# Antibody Fv design against a Psychrobacter DUF1871 domain-containing protein

Target, a DUF1871 domain-containing protein from Psychrobacter: MTNEIDINLYISIAEALHYKWDPIGISDIPRSIGEYDSYVPELYELICQNADGEVIFDYLWEIEVKHMGCDGNRAATLAFVDYLKEITKV

Starting Fv (H: and L: mark heavy- and light-chain residues, numbered sequentially along each chain; unprefixed residues are the target's): VH: EVQLVESGGGLVQPGGSLRLSCAASGFTVSNYKMHWVRQAPGKGLEWVAVVNLQFGSINYADSVKGRFTISADTSKNTAYLQMNSLRAEDTAVYYCSRDNVVLRRSLDYWGQGTLVTVSS VL: DIQMTQSPSSLSASVGDRVTITCRASQDIGKYLAWYQQKPGKAPKLLIYSYSKLQSGVPSRFSGSRSGTDFTLTISSLQPEDFATYYCQQSYLIPPVYTFGQGTKVEIK

Co-folded model of the target and the binder:
């Protein structure tokens, strides 16, 4: 259980990043599927270990601003943290 | 309780090889990133390598790339460091440690270390 | 790579003294800064994570603060068991590359 990947949870996180968060606005481009996939493992770990929302936010903010070079949308990213915690409740 | 116990250190000649083990208890190694950190005699701490067994990701310090291989075995709950082409500057106490993503990837538990001496 | 520069390299202090140790990151690392304590012949021990949060079991006389890329560890009233070497460490980079400061040795005056 804790030492195996929950595939449904993993997929839910991957889909949320792509379809719900999507900070660079590529979700309607079919070839863009998987663009956010490298960020799923740590986000999965944060969720499974019940990290505070602030820790999850800081991880996503680093991706948005540093890795993707966006100006950043704090309100949207905060809302996405809430969405993530809601859809991944156990 | 969380415990990490390193073993496999010893005296080896330059160009030789050595395999370190880090036996973990109190947690499952595949649920955490596992690290090796070394400390040369009288010197500071130097990060060496990390493995995330669950997702298959690995990284190394530049000083050891191509010579060291980090791995882990879930059935034995053990992390490993295979060290090849050893040099005198690899002489150090080698610690294994657990990365905790909830603590912003800080190293929350450490083993006691195992000494590697690379000398003619 | 991110360089972590600690100062001072060593200091001498008496029991009861207020001690401050600084650590400068060569670039923005956000809150991804930890402090470790190491006594001679022992493994390092996590003191502070997220630059200011105390690890479980760490006395409240330890505190951490941040101003930009400058981080400070403070011991408000030094105790005999606090004579040790202290390291800062960044955990900011993805993919992971961890960097420690060179250490600060706190000695009995």
């Amino acid at each position: 259980m804790t030492n195996e990947i929950d595939i449904n949870l993993y997929i839910s996180i991957a889909e949320a990043l792509h379809y719900k968060w999507d900070p660079i606005g590529i979700s309607d481009i079919p070839r863009s599927i998987g663009e956010y996939d490298s960020y799923v493992p740590e986000l999965y770990e944060l969720i499974c270990q019940n990290a505070d929302g602030e820790v999850i936010f800081d991880y996503l903010w680093e991706i948005e601003v540093k890795h993707m070079g966006c100006d950043g949308n704090r309100a949207a990213t905060l809302a996405f943290v809430d969405y993530l915690k809601e859809i991944t409740k156990v | 309780e969380v415990q990490l116990v390193e073993s496999g250190g010893g005296l080896v000649q330059p160009g030789g090889s050595l395999r370190l083990s880090c036996a973990a208890s109190g947690f499952t190694v595949s649920n955490y990133k596992m690290h090796w950190v070394r400390q040369a005699p009288g010197k500071g701490l130097e990060w060496v390598a990390v493995v995330n067994l669950q997702f298959g990701s690995i990284n190394y310090a530049d000083s050891v790339k191509g010579r060291f291989t980090i791995s882990a075995d879930t059935s034995k709950n053990t992390a490993y460091l295979q060290m090849n082409s050893l040099r005198a500057e690899d002489t150090a106490v080698y610690y294994c440690s657990r990365d905790n993503v909830v603590l912003r990837r800080s190293l929350d538990y450490w083993g006691q270390g195992t000494l590697v001496t690379v000398s003619s | 790579d991110i360089q972590m520069t600690q100062s001072p390299s060593s200091l001498s202090a008496s029991v009861g003294d207020r001690v401050t140790i600084t650590c400068r990151a060569s670039q923005d690392i956000g809150k991804y800064l930890a402090w470790y304590q190491q006594k001679p012949g022992k493994a390092p021990k996590l003191l502070i994570y997220s630059y200011s949060k105390l690890q479980s079991g760490v006395p409240s006389r330890f505190s951490g603060s941040r101003s930009g890329t400058d981080f400070t560890l403070t011991i408000s009233s030094l105790q005999p068991e606090d004579f040790a070497t202290y390291y800062c460490q960044q955990s900011y980079l993805i993919p992971p590359v961890y960097t420690f400061g060179q250490g600060t040795k706190v000695e009995i005056k």

All structures and binding outcomes described here are computed, not measured.

## Round 1: H:Thr28Asn, H:Asn100Gly, L:Tyr92Met

In the starting design, the first incumbent, H:Thr28 in CDR-H1 rests against Asn3, H:Asn100 in CDR-H3 grazes Gln49, and L:Tyr92 in CDR-L3 lies against Glu62 and Lys66. The variant scores far below the incumbent. It cannot be placed reliably on the target, so contacts offer no explanation. Losing the tyrosine ring and loosening CDR-H3 with glycine are both possible causes.

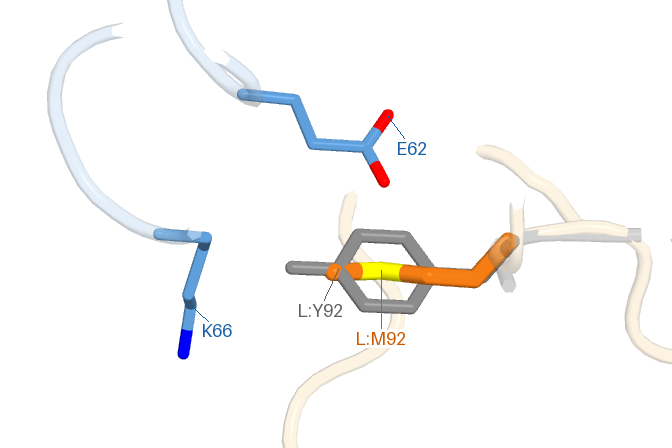
L:Tyr92Met, overlaid on the incumbent's pose near Glu62 and Lys66, with the old side chain gray, the new one orange and target residues blue. In every panel, a dashed line is a polar contact in that particular model; the description keeps to bonds found in a majority of the models.

## Round 2: L:Lys31Glu, L:Tyr32Phe, L:Ile94Leu

In CDR-L1, L:Lys31 forms salt bridges with Glu54 and Asp58, while L:Tyr32 brushes Asp58, Tyr59 and Glu62. L:Ile94 contacts Tyr59 and Glu62. The calculation strongly disfavors this set, and no dependable binding mode emerges. The charge reversal is the likeliest cause, since it would put a carboxylate beside two acidic side chains.

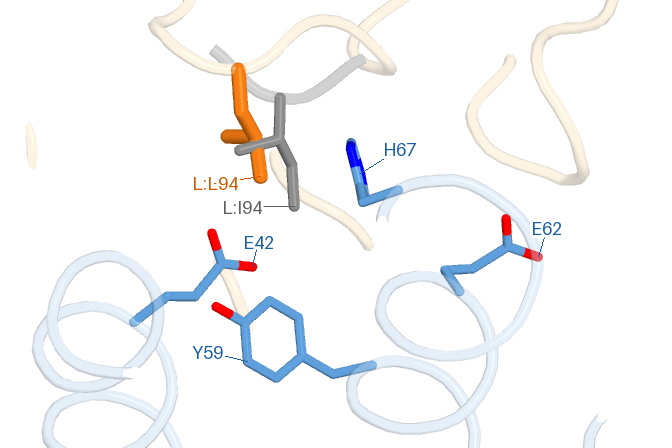
L:Ile94Leu with Glu42, Tyr59, Glu62 and His67.

## Round 3: H:Phe55Ile, H:Arg104Val, H:Arg105Asn

H:Phe55 in CDR-H2 sits among Ile5, Tyr10, Pro41, Tyr44 and Glu45. In CDR-H3, H:Arg104 lies on Val55 and pairs with Asp58, and H:Arg105 pairs with Glu42 and Glu62. These changes are predicted to impair binding severely, and the variant's placement is uncertain. Removing an aromatic anchor and two positive charges probably leaves too little to hold this acidic surface.

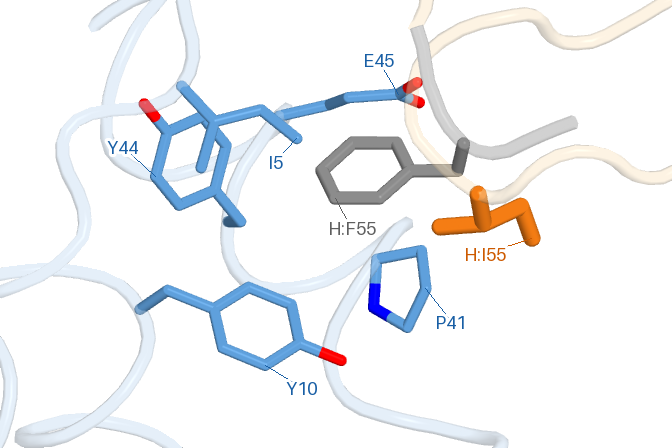
H:Phe55Ile, overlaid on the incumbent's pose, with Ile5, Tyr10, Pro41, Tyr44 and Glu45.

## Round 4: H:Ser30Asn, H:Gln54Arg, H:Val102Ala, L:Ile94Leu

H:Ser30 skims Asn3, H:Gln54 touches Ile5, H:Val102 meets Gln49 and Ala51, and L:Ile94 contacts Tyr59 and Glu62. The variant outperforms the incumbent in silico and replaces it.

H:Asn30 lightly touches Asn3 and Glu4, and H:Arg54 reaches Tyr44 as well as Ile5. H:Ala102 keeps Ala51 while H:Val101 picks up Gln49, and L:Leu94 keeps Tyr59. H:Lys33 loses its salt bridge with Glu45. The arginine's reach and charge may help, but no change is isolated. The leucine's presence here suggests that the CDR-L1 changes drove the result of round 2.

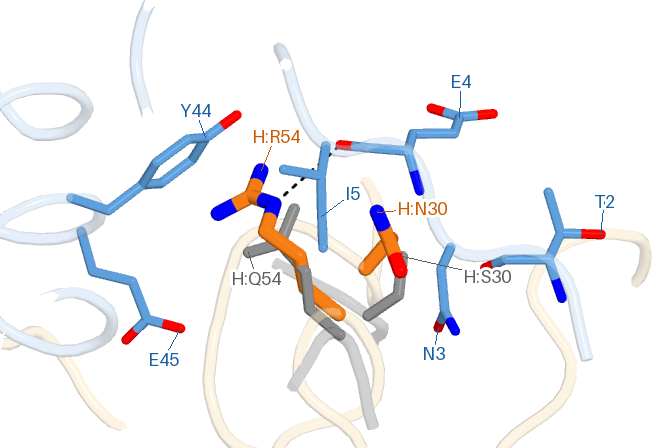
H:Gln54Arg and H:Ser30Asn with Thr2, Asn3, Glu4, Ile5, Tyr44 and Glu45.

## Round 5: H:Tyr32Leu, H:Arg104Lys, L:Tyr92Asn

H:Tyr32 lies against Gln49 and hydrogen-bonds to it. H:Arg104 engages Val55 and Asp58, and L:Tyr92 covers Glu62 and hydrogen-bonds to Lys66. The result falls far below the incumbent in the calculation, with no credible docked structure. Charge is conserved, so the loss may stem from giving up flat, hydrogen-bonding groups: two phenol rings and a guanidinium.

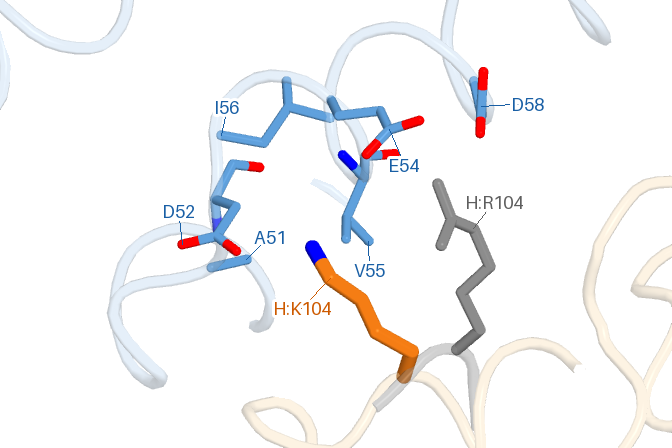
H:Arg104Lys, overlaid on the incumbent's pose, with Ala51, Asp52, Glu54, Val55, Ile56 and Asp58.

## Round 6: H:Asn30Arg, H:Arg105Pro

H:Asn30 has only glancing contact with Asn3 and Glu4, whereas H:Arg105 forms a salt bridge with Glu42. The pair underperforms badly in silico and finds no reliable position on the target. Proline is the more plausible cause, because it removes the charge and restricts the CDR-H3 backbone.

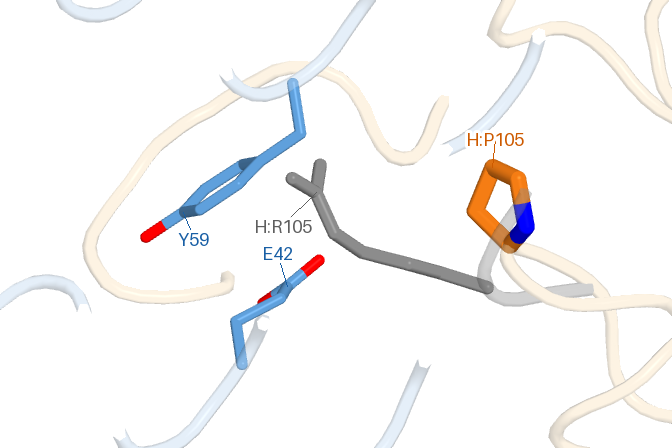
H:Arg105Pro, overlaid on the incumbent's pose, with Glu42 and Tyr59.

## Round 7: H:Arg104Tyr, L:Leu93Gly

H:Arg104 lies on Val55 and pairs with Asp58, while L:Leu93 in CDR-L3 has no persistent target contact. The calculation favors the variant, which becomes the incumbent.

H:Tyr104 covers Val55 and Asp58 and hydrogen-bonds to the latter, and the L:Gly93 backbone hydrogen-bonds to Glu62. H:Arg54 now reaches Glu45, L:Lys31 settles against Asp58, and L:Lys53 in CDR-L2 pairs with Glu54. The H:Lys33–Glu42 and H:Val101–Gln49 contacts lapse. Tyrosine plausibly suits this helix by offering a ring to the valine and a hydroxyl to the aspartate, though the glycine may share the credit.

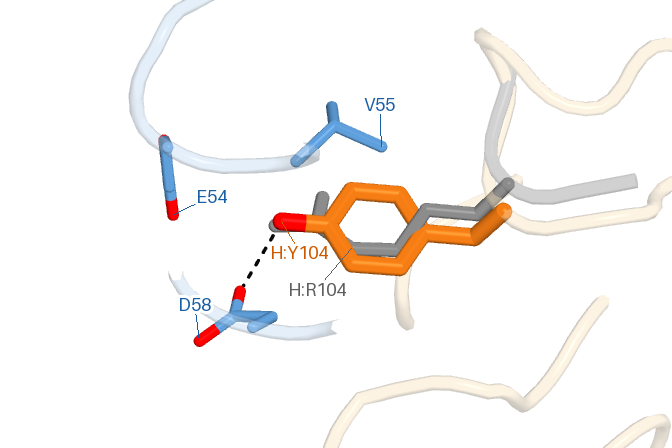
H:Arg104Tyr with Glu54, Val55 and Asp58.

## Round 8: H:Ser57Ile, H:Ile58Thr, L:Tyr32Arg

Neither H:Ser57 nor H:Ile58 in CDR-H2 consistently touches the target, and L:Tyr32 only brushes Asp58, Tyr59 and Glu62. Together the changes are predicted to improve binding, and all three are carried forward.

H:Ile57 rests on Pro41, H:Thr58 stays clear of the target, and L:Arg32 forms a salt bridge with Glu62. H:Asn52 regains a hydrogen bond to Glu45. Meanwhile, H:Arg105 and L:Gly93 release Glu62, and H:Phe55 leaves Glu45. The gain may combine added nonpolar contact with a better-placed counter-charge for Glu62.

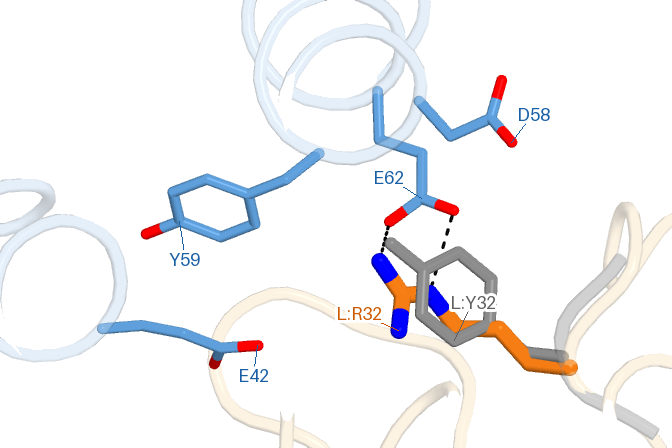
L:Tyr32Arg with Glu42, Asp58, Tyr59 and Glu62.

## Round 9: H:Phe55Ser, H:Arg105Glu, L:Arg32Tyr, L:Tyr92Phe

H:Phe55 nestles among Ile5, Tyr10, Pro41 and Tyr44. H:Arg105 pairs with Glu42, L:Arg32 pairs with Glu62, and L:Tyr92 lies against Glu62. This combination scores far below the incumbent.

The Fv shifts to a different surface. H:Ser55 grazes Asp22 and Arg31, H:Glu105 pairs with Lys20, L:Tyr32 meets Ala79 and Tyr83, and L:Phe92 contacts Tyr83, Glu86 and Ile87. The original site is probably abandoned because the anchor ring is gone and the charges no longer complement it.

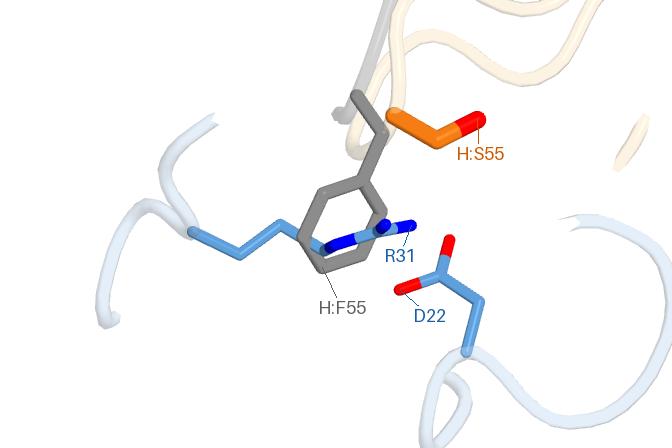
H:Phe55Ser, with the incumbent overlaid on the new pose, near Asp22 and Arg31.

## Round 10: H:Arg54Leu, H:Ala102Gln, H:Tyr104Gly, L:Gly93Leu

H:Arg54 hydrogen-bonds to the Glu4 backbone, lies along Ile5 and Tyr44, and pairs with Glu45. H:Ala102 touches Ala51, H:Tyr104 covers Val55 and Asp58, and L:Gly93 has no lasting contact. The variant is strongly disfavored by the calculation.

H:Leu54 contacts Glu4, Ile5 and Tyr44, H:Lys33 takes over Glu45, and H:Gln102 adds hydrogen bonds to Gln49 as H:Tyr32 loses its own. Neither H:Gly104 nor L:Leu93 engages the target, and L:Lys31 loses its bridge to Glu54. Uncovering Val55 and Asp58 may cost more than the new contacts return.

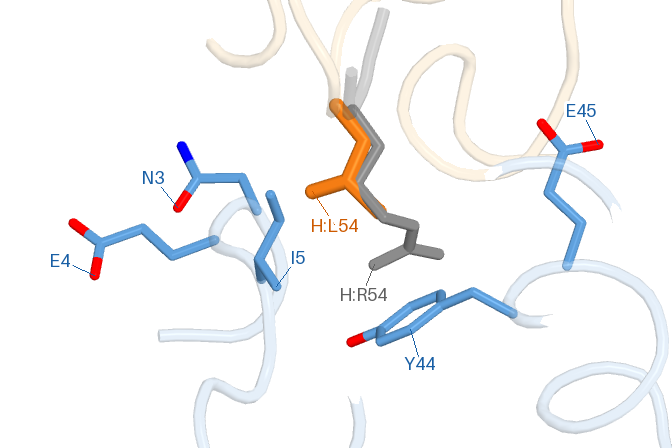
H:Arg54Leu with Asn3, Glu4, Ile5, Tyr44 and Glu45.

## Round 11: H:Phe55Met, L:Tyr92Arg

H:Phe55 occupies the patch formed by Ile5, Tyr10, Pro41 and Tyr44, and L:Tyr92 rests on Glu62. A large loss of binding is predicted. H:Met55 keeps the same neighbors, but L:Arg92 leaves Glu62 and only skims Lys66. A flexible methionine may fill the patch less well than a ring, and the arginine may be repelled by the lysine. The two effects cannot be separated.

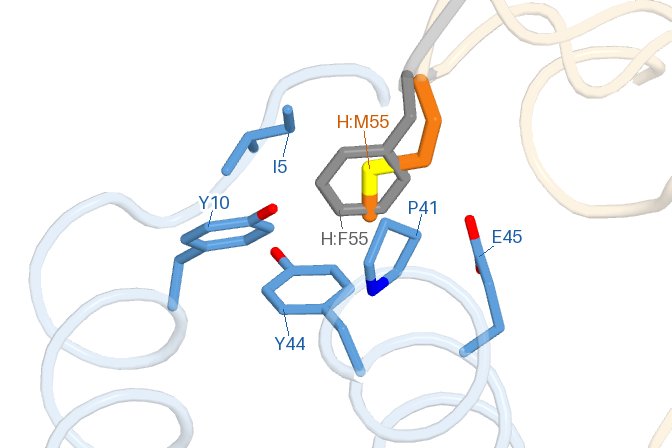
H:Phe55Met with Ile5, Tyr10, Pro41, Tyr44 and Glu45.

## Round 12: H:Leu53Phe, H:Tyr104Ser

H:Leu53 in CDR-H2 touches Asn3 and hydrogen-bonds to it through its backbone. H:Tyr104 covers Val55 and hydrogen-bonds to Asp58. The variant underperforms the incumbent in silico. H:Phe53 preserves the Asn3 contacts, whereas H:Ser104 loses hold of the target. The serine is therefore the likelier cause, apparently being too short to put its hydroxyl to use.

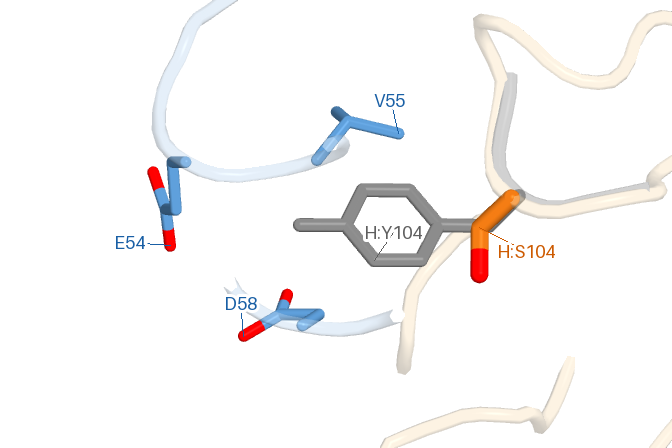
H:Tyr104Ser with Glu54, Val55 and Asp58.

## Round 13: H:Asn30Gly, H:Tyr32Leu, H:Phe55Leu, H:Arg105Gly

H:Asn30 brushes Asn3 and Glu4, H:Tyr32 hydrogen-bonds to Gln49, H:Phe55 fills the patch around Tyr10 and Tyr44, and H:Arg105 pairs with Glu42. The new design scores well below the incumbent, by a large margin.

H:Gly30 still grazes Asn3, H:Leu32 touches Gln49 without the hydrogen bond, and H:Leu55 keeps the ring's neighbors. H:Gly105 makes no stable contact, and nearby H:Val101 and H:Ala102 lose Glu42 and Ala51, respectively. A loosened CDR-H3 and the loss of two aromatic rings may both contribute.

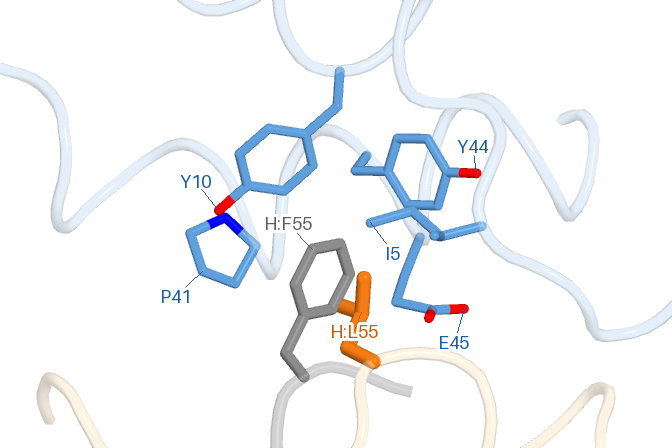
H:Phe55Leu with Ile5, Tyr10, Pro41, Tyr44 and Glu45.

## Round 14: H:Tyr32Phe, H:Leu53Ile, H:Arg54Gly

H:Tyr32 bonds to Gln49, H:Leu53 holds Asn3, and H:Arg54 spans Glu4, Ile5, Tyr44 and Glu45. The variant scores about level with the incumbent, which is retained.

H:Phe32 stays against Gln49 without a hydrogen bond, H:Ile53 lets go of Asn3, and H:Gly54 only grazes Ile5. H:Lys33 forms a salt bridge with Glu45, and H:Asn31 picks up Cys48. These gains may offset the losses, and the H:Tyr32 hydroxyl appears dispensable.

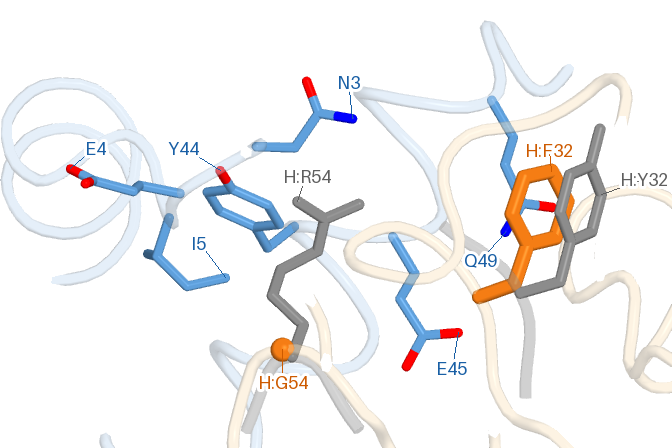
H:Arg54Gly and H:Tyr32Phe with Asn3, Glu4, Ile5, Tyr44, Glu45 and Gln49.

## Round 15: H:Arg54Leu, L:Lys53Asn

H:Arg54 pairs with Glu45 while contacting Glu4, Ile5 and Tyr44, and L:Lys53 pairs with Glu54. Predicted binding is essentially unchanged, and the incumbent stands.

H:Leu54 keeps Glu4, Ile5 and Tyr44, L:Asn53 disengages, and H:Tyr32 loses its hydrogen bond to Gln49. H:Lys33 again takes over Glu45, which may explain why the arginine is replaceable. This also suggests that H:Arg54Leu was not the main problem in round 10.

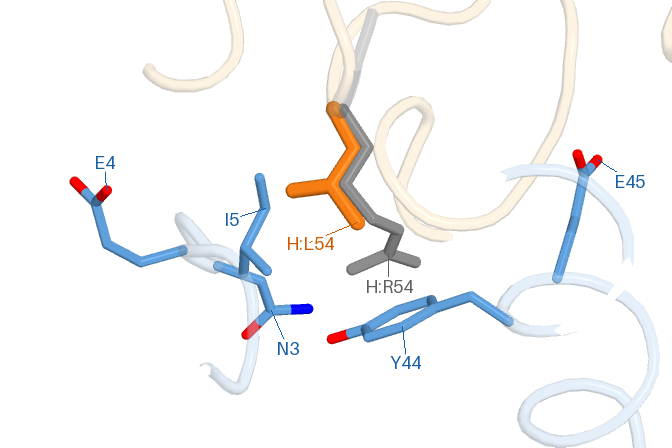
H:Arg54Leu with Asn3, Glu4, Ile5, Tyr44 and Glu45.

## Final design

The best design comes from round 8. It carries H:Ser30Asn, H:Gln54Arg, H:Ser57Ile, H:Ile58Thr, H:Val102Ala, H:Arg104Tyr, L:Tyr32Arg, L:Leu93Gly and L:Ile94Leu. It scores far above the start, and its interface is predicted with confidence.

Final Fv: VH: EVQLVESGGGLVQPGGSLRLSCAASGFTVNNYKMHWVRQAPGKGLEWVAVVNLRFGITNYADSVKGRFTISADTSKNTAYLQMNSLRAEDTAVYYCSRDNVALYRSLDYWGQGTLVTVSS VL: DIQMTQSPSSLSASVGDRVTITCRASQDIGKRLAWYQQKPGKAPKLLIYSYSKLQSGVPSRFSGSRSGTDFTLTISSLQPEDFATYYCQQSYGLPPVYTFGQGTKVEIK

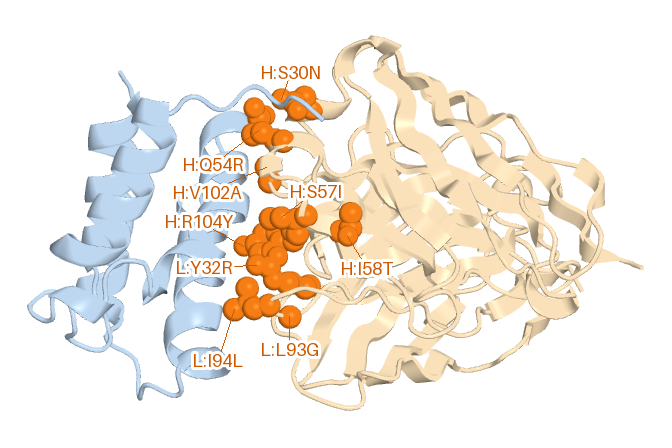
The final complex, with the target pale blue, the Fv pale orange and side chains that differ from the start as orange spheres.

## What the predictions favor

The site is a largely helical, acidic surface with nonpolar patches. Since changes always come in groups, preferences at single positions are inferences.

The predictions favor aromatic rings at H:Phe55, among Ile5, Tyr10, Pro41 and Tyr44, at H:Tyr104, over Val55 and Asp58, and at L:Tyr92, against Glu62. They favor positive charges facing the acids: H:Arg105 at Glu42, L:Lys31 at Glu54 and Asp58, and L:Arg32 at Glu62. Aliphatic side chains complete the interface, with H:Ile57 on Pro41, H:Val101 on Glu42, Glu45 and Leu46, and L:Leu94 on Tyr59, Ile63 and His67. H:Arg54 and L:Lys53 appear replaceable, and phenylalanine can stand in for H:Tyr32 beside Gln49.

The calculation strongly disfavors every variant that replaces H:Phe55, H:Arg105 or L:Tyr92. It also argues against a short side chain in place of H:Tyr104, leucine in place of H:Tyr32, and acidic residues facing the target's carboxylates.